Researcher: The target is a type II toxin-antitoxin system RelE/ParE family toxin from Bacteroidota.

Target sequence: MKVKIHPKALATIDAISDFVESKNTKGSGRRYAMRFKATILKLAIPNIDYPVCHHPTLAQFKYSCSHFNDWVIVFKVNQNKELVVYEIIHASLLG

Starting minibinder: MSIEELLEEARKVLEYLDREMREFTRRYRELEARRRAGEDPKEVERELKRLFKNMYVTIRVVGHVLEDIIEDILEKLQ

Co-folded model of the target and the binder:
Amino acid sequence: MKVKIHPKALATIDAISDFVESKNTKGSGRRYAMRFKATILKLAIPNIDYPVCHHPTLAQFKYSCSHFNDWVIVFKVNQNKELVVYEIIHASLLG
Amino acid sequence: MSIEELLEEARKVLEYLDREMREFTRRYRELEARRRAGEDPKEVERELKRLFKNMYVTIRVVGHVLEDIIEDILEKLQ
């Protein structure tokens, strides 16, 4: 299954990883970004029906949610059977 | 879906945003009136923050929905 990550979601992962690097050991940001992306890639399982998010707006438009630490990965499987990540939002903004 | 059908879907998304903006404005005015009256100041501040967080999320999500619709139209014009 193909995975696409919107540019803004990629930029958010990079910004989070830069913050982690600034507060931790050298290389920590790169490792955090790798773990984040690995979590996203694990979502790309063929024929899985993910439930919609609980947040009313995300549910309205049938987005699914998964978590990496305190970050919510907002995604959908499109008509081409590709997993598309649209947004990375801190959990505190959703609830 | 035809281009006309995709444009109608975009119109429905804009209607959703309009309803959300009207409800946001109503809630804001209600909370601001309570704030000015000194009612439950900690709770009112918490609710104001929640209100703006929800609007931020709504705007971001609507943006993604509209972008997907336009990308679908652009693919049909190829």

Modeller: All the structures and binding outcomes here are computed predictions, not measurements.

Researcher: The binder's Tyr16, in helix 1, hydrogen-bonds to target Thr57 and lies against target Gln60 and Phe61. What does tyrosine 16 to isoleucine do?

Modeller: It is predicted to weaken binding, and the variant has no reliable placement on the target. Isoleucine probably cannot replace the ring's reach or the hydroxyl's hydrogen bonding.

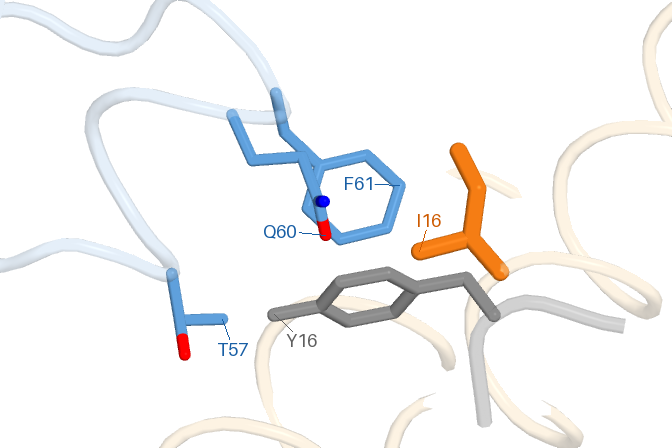
Tyrosine 16 to isoleucine, with the old side chain gray, the new one orange, and target Thr57, Gln60 and Phe61 blue. Only one of the repeated predictions is pictured each time, with dashes for its possible hydrogen bonds; a bond that most other predictions lack is treated as absent in the text.

Researcher: In binder helix 2, Lys53 rests on target Leu93, and Asp72 grazes target Gln79. What about lysine 53 to isoleucine with aspartate 72 to glutamate?

Modeller: Together they are predicted to improve binding, and this becomes the working design. Both positions keep their partners while contacts elsewhere rearrange, so the cause is unclear and neither substitution can take the credit alone.

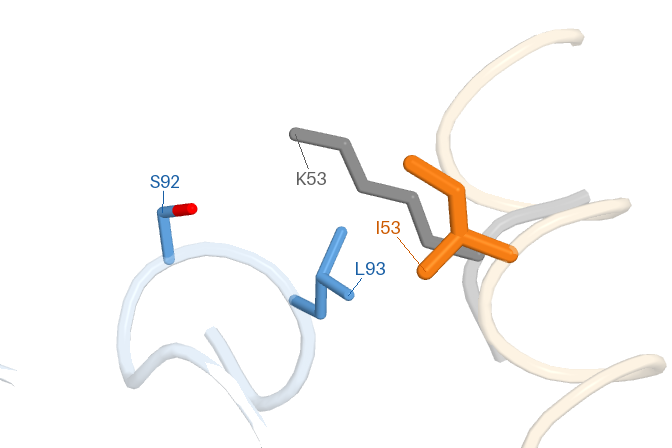
Lysine 53 to isoleucine, beside target Ser92 and Leu93.

Researcher: Binder Asn54 only brushes target His55. How does asparagine 54 to histidine fare?

Modeller: Predicted binding is about the same, so Asn54 stays. The histidine skims target His55 and Thr57, perhaps too lightly to matter.

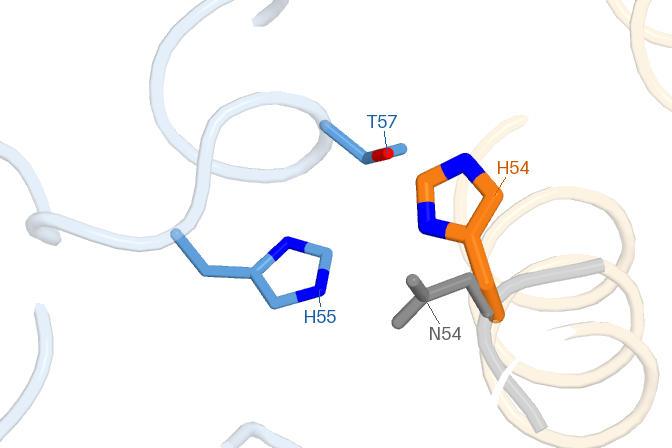
Asparagine 54 to histidine, near target His55 and Thr57.

Researcher: And valine 65 to proline, where the valine sits against target Phe61 and Tyr63?

Modeller: That is predicted to impair binding severely, and no dependable complex emerges. Proline lacks the backbone amide hydrogen a helix relies on, so it likely distorts helix 2.

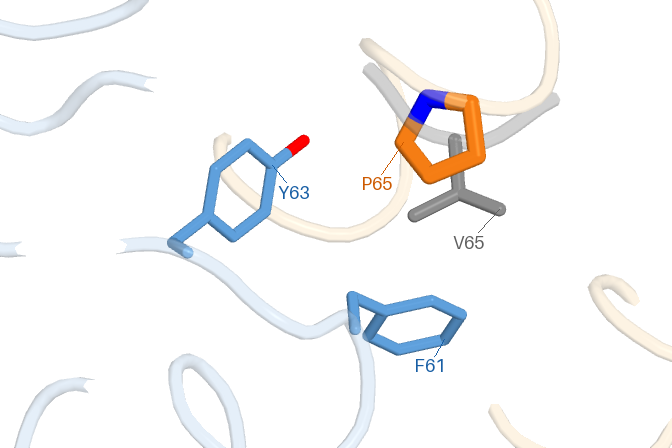
Valine 65 to proline, facing target Phe61 and Tyr63.

Researcher: Binder Val57 touches target Leu94. What happens with valine 57 to asparagine?

Modeller: The substitution is predicted to weaken binding greatly, leaving the binder's position uncertain. A polar amide probably pays to shed water beside the leucine and gets little back.

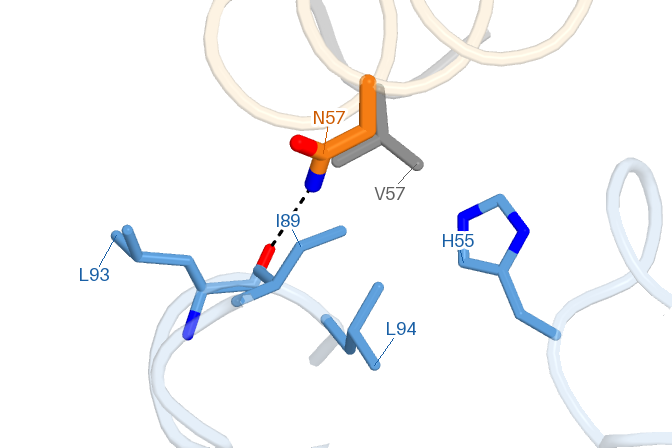
Valine 57 to asparagine, among target His55, Ile89, Leu93 and Leu94.

Researcher: Binder Val61 nestles against target Thr57, Leu58 and Tyr63. What about valine 61 to glutamate?

Modeller: Glutamate is predicted to impair binding sharply, with no convincing bound arrangement. Burying a charge in this largely nonpolar patch is the likely cost.

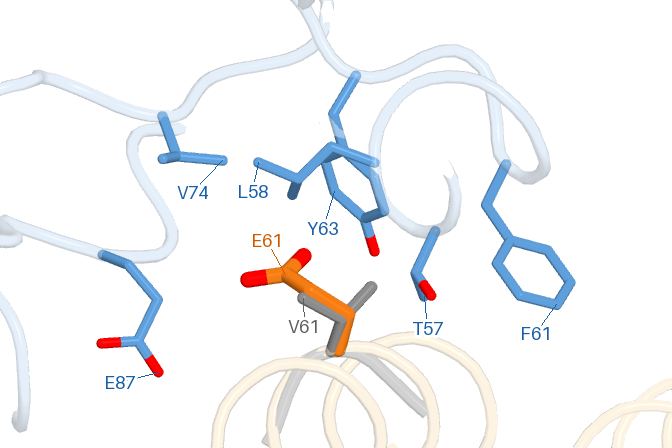
Valine 61 to glutamate, overlaid on the earlier design's pose, with target Thr57, Leu58 and Tyr63.

Researcher: And valine 61 to isoleucine, starting from those same contacts?

Modeller: This is predicted to strengthen binding, and Ile61 joins the working design. It still meets target Thr57, Leu58 and Tyr63, so its extra carbon may simply fill the space more snugly.

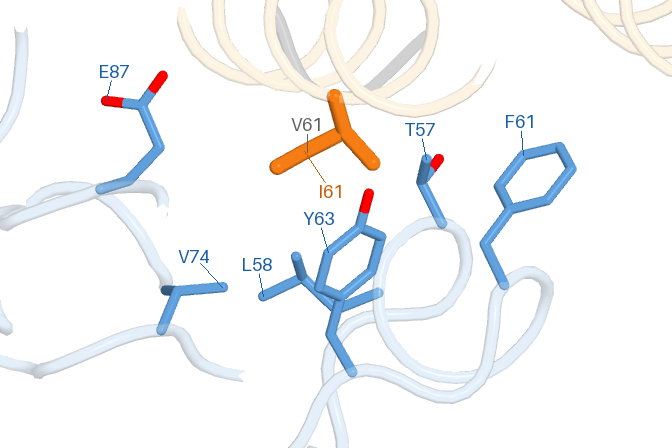
Valine 61 to isoleucine, against target Thr57, Leu58 and Tyr63.

Researcher: Binder Arg60 forms a salt bridge with target Glu87. What does arginine 60 to histidine do?

Modeller: It is predicted to weaken binding. The histidine leans on target Lys8 and the bridge is gone, presumably because a shorter, mostly neutral side chain pairs poorly with the glutamate.

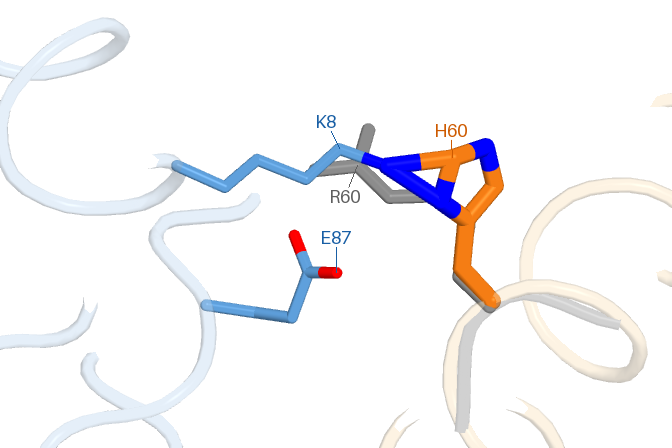
Arginine 60 to histidine, with target Lys8 and Glu87.

Researcher: What about isoleucine 61 to phenylalanine, where the isoleucine contacts target Thr57, Leu58 and Tyr63?

Modeller: The ring is predicted to improve binding and enters the working design. It keeps target Leu58 and Tyr63, leaves Thr57, and reaches Val74, Glu87 and Ile89. That suggests a pocket with room the smaller side chains leave unfilled.

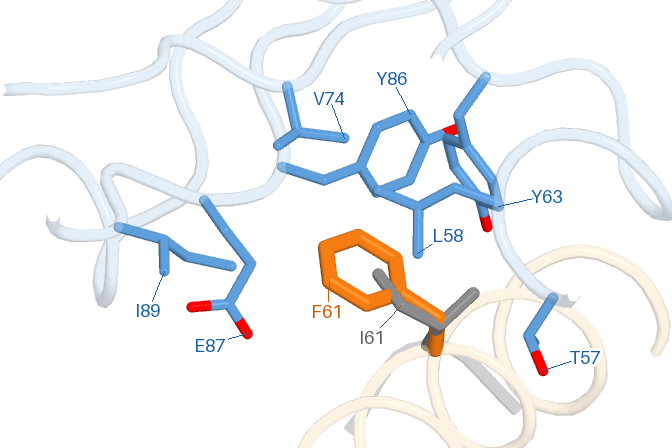
Isoleucine 61 to phenylalanine, among target Leu58, Tyr63, Val74, Glu87 and Ile89.

Researcher: Binder Val57 now touches target His55 as well as Leu94. How does valine 57 to serine fare?

Modeller: Serine is predicted to impair binding heavily, and the variant cannot be placed with confidence. As with asparagine, the loss of nonpolar packing is a plausible cause.

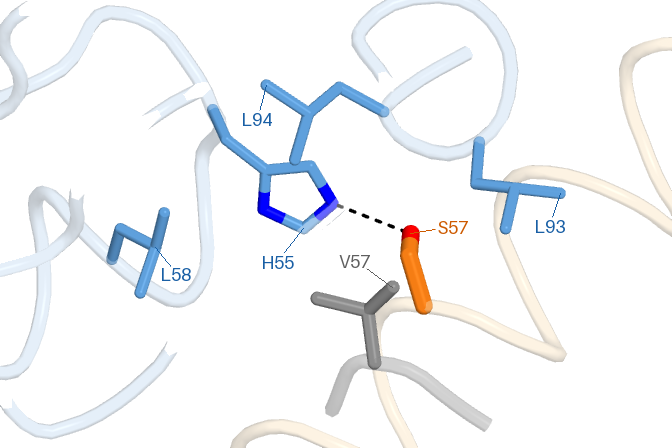
Valine 57 to serine, near target His55, Leu58, Leu93 and Leu94.

Researcher: Binder Val62 makes only glancing contact with the target's Phe61. What about valine 62 to phenylalanine?

Modeller: That is predicted to weaken binding drastically. There is no trustworthy complex to explain it, though a bulky ring might crowd the interface or the binder's own helices.

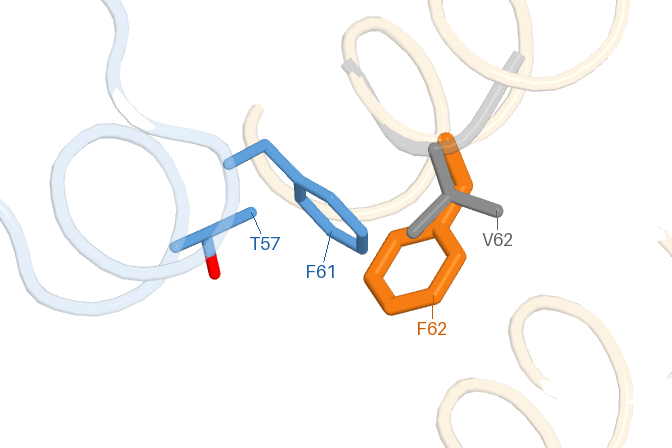
Valine 62 to phenylalanine, beside target Thr57 and Phe61.

Researcher: In the working design, Asn54 hydrogen-bonds to target His55. What follows from asparagine 54 to serine?

Modeller: Predicted binding is essentially unchanged, and Asn54 is kept. Serine bonds to target His55 through both side chain and backbone, so it seems to do much the same job.

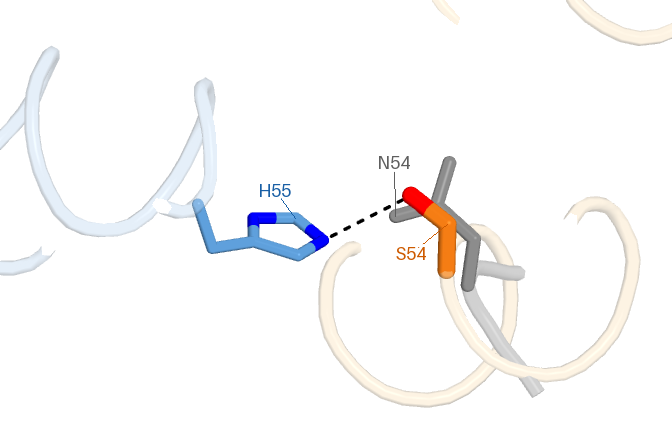
Asparagine 54 to serine, next to target His55.

Researcher: Binder His64 lies against target Tyr86 and Glu87, hydrogen-bonding to the latter. Binder Asp68 touches and hydrogen-bonds to that same tyrosine. What about histidine 64 to tyrosine with aspartate 68 to phenylalanine?

Modeller: The pair is predicted to impair binding greatly. The binder shifts, with its Tyr64 against target Glu87 and Ile89 and its Phe68 against target Tyr63 and Tyr86. Aromatic packing apparently does not repay the lost hydrogen bonds, though the substitutions' effects cannot be separated.

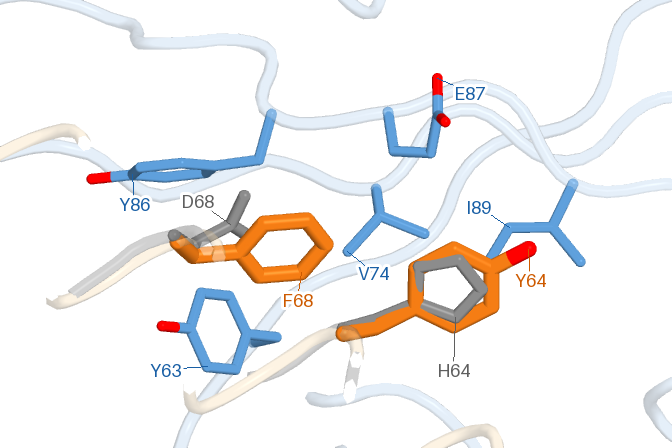
Histidine 64 to tyrosine and aspartate 68 to phenylalanine, with the old binder overlaid on the new pose near target Tyr63, Tyr86, Glu87 and Ile89.

Researcher: Binder Arg50 has no lasting target contact, while Val65 meets target Phe61 and Tyr63. How about arginine 50 to glutamate with valine 65 to phenylalanine?

Modeller: This combination is predicted to weaken binding. Glu50 finds no steady partner either. Phe65 keeps target Phe61 but trades packing against target Tyr63 for a backbone hydrogen bond. The ring may fit less well, but the charge reversal could also contribute.

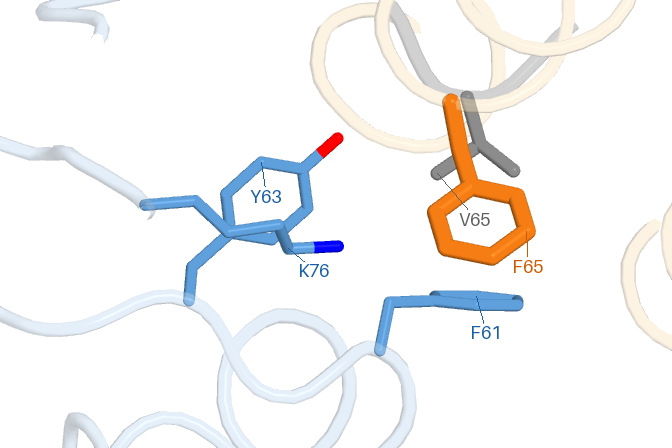
Valine 65 to phenylalanine, with target Phe61, Tyr63 and Lys76.

Researcher: Binder Ile53 rests on target Leu93. What does isoleucine 53 to asparagine do?

Modeller: It is predicted to strengthen binding, so the working design takes Asn53. The asparagine still touches target Leu93, binder Val57 gains target Leu58 and Leu93, and binder Phe61 loses target Ile89. The benefit may be indirect, through better seating of the valine.

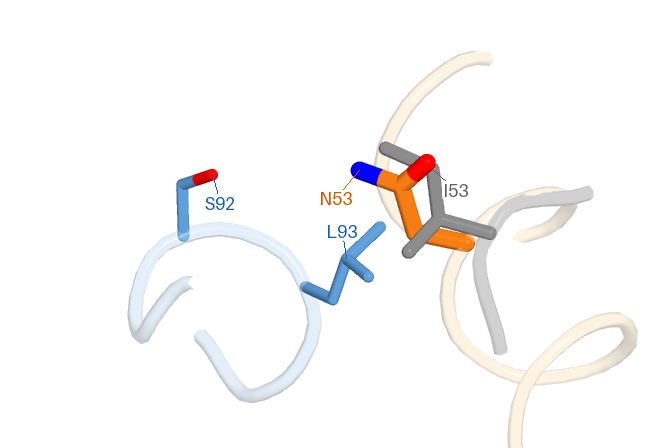
Isoleucine 53 to asparagine, beside target Ser92 and Leu93.

Researcher: Binder Phe61 now contacts target Leu58, Tyr63, Val74 and Glu87. What about phenylalanine 61 to valine?

Modeller: Restoring valine is predicted to weaken binding by a wide margin. It regains target Thr57 but no longer reaches Val74 or Glu87, and binder Val57 loses target Leu58 and Leu93. This supports the idea that the pocket needs filling.

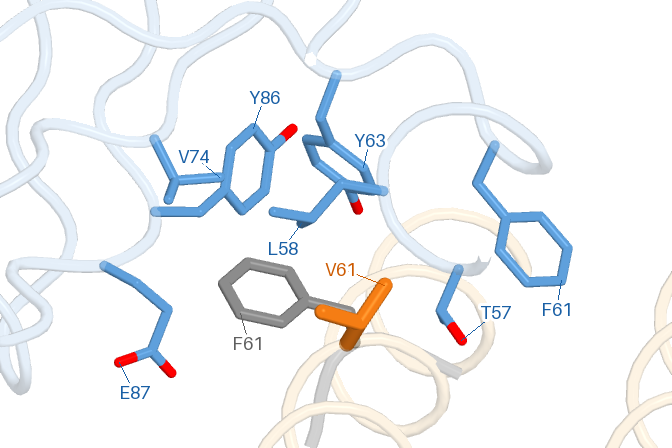
Phenylalanine 61 to valine, among target Thr57, Leu58, Tyr63, Val74 and Glu87.

Researcher: Binder Val57 sits among target His55, Leu58, Leu93 and Leu94. How does valine 57 to leucine fare?

Modeller: Leucine is predicted to impair binding severely. It holds on to target His55 and Leu93 but loses Leu58 and Leu94. Since leucine is also nonpolar, valine's compact, beta-branched shape probably matters too.

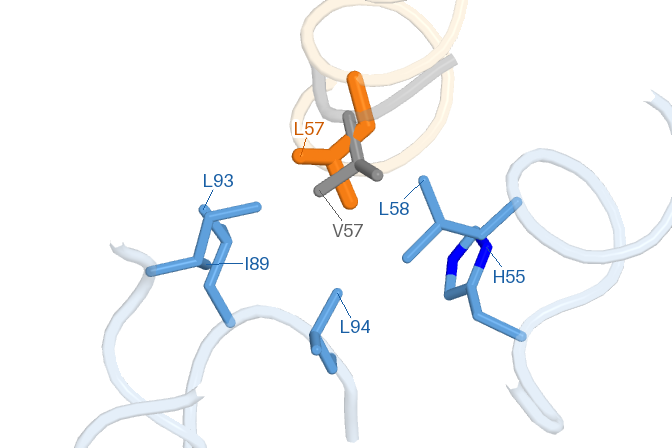
Valine 57 to leucine, with target His55, Leu58, Leu93 and Leu94.

Researcher: Which design is best overall?

Modeller: The one carrying lysine 53 to asparagine, valine 61 to phenylalanine and aspartate 72 to glutamate. Together these are predicted to improve binding greatly over the start, with a confidently modelled interface.

Final sequence: MSIEELLEEARKVLEYLDREMREFTRRYRELEARRRAGEDPKEVERELKRLFNNMYVTIRFVGHVLEDIIEEILEKLQ

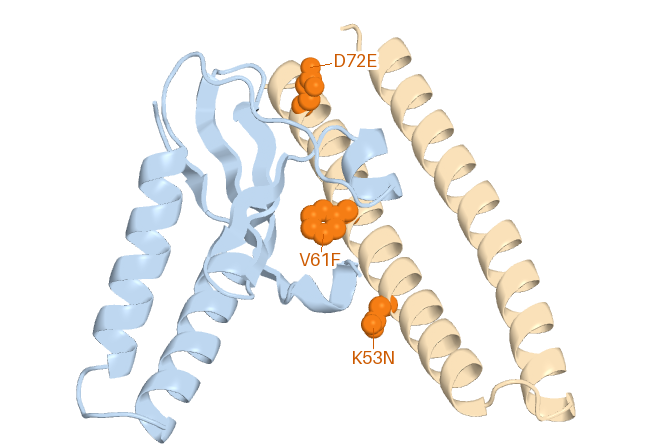
The final complex, with the target pale blue, the binder pale orange and side chains that differ from the start as orange spheres.

Researcher: What does this target want from a binder?

Modeller: The predictions favor a closely fitted nonpolar face on helix 2. Binder position 61 does best with a large hydrophobic side chain against target Leu58, Tyr63 and Val74: phenylalanine, then isoleucine, then valine. Binder position 57 prefers compact valine among the target's leucines, and binder Val65 is worth keeping against target Phe61 and Tyr63.

Around that core, they favor keeping polar partners: binder Tyr16 for target Thr57, Arg60 and His64 for target Glu87, and Asp68 for target Tyr86, although His64 and Asp68 are only tested together. On the binder's periphery, position 53 prefers asparagine to isoleucine, position 54 tolerates histidine or serine, and Glu72's own contribution is unknown.

In the binder, they argue against polar residues or leucine at 57, a negative charge at 61, a bulky ring at 62, proline at 65, and trading the surrounding hydrogen bonds for hydrophobic bulk.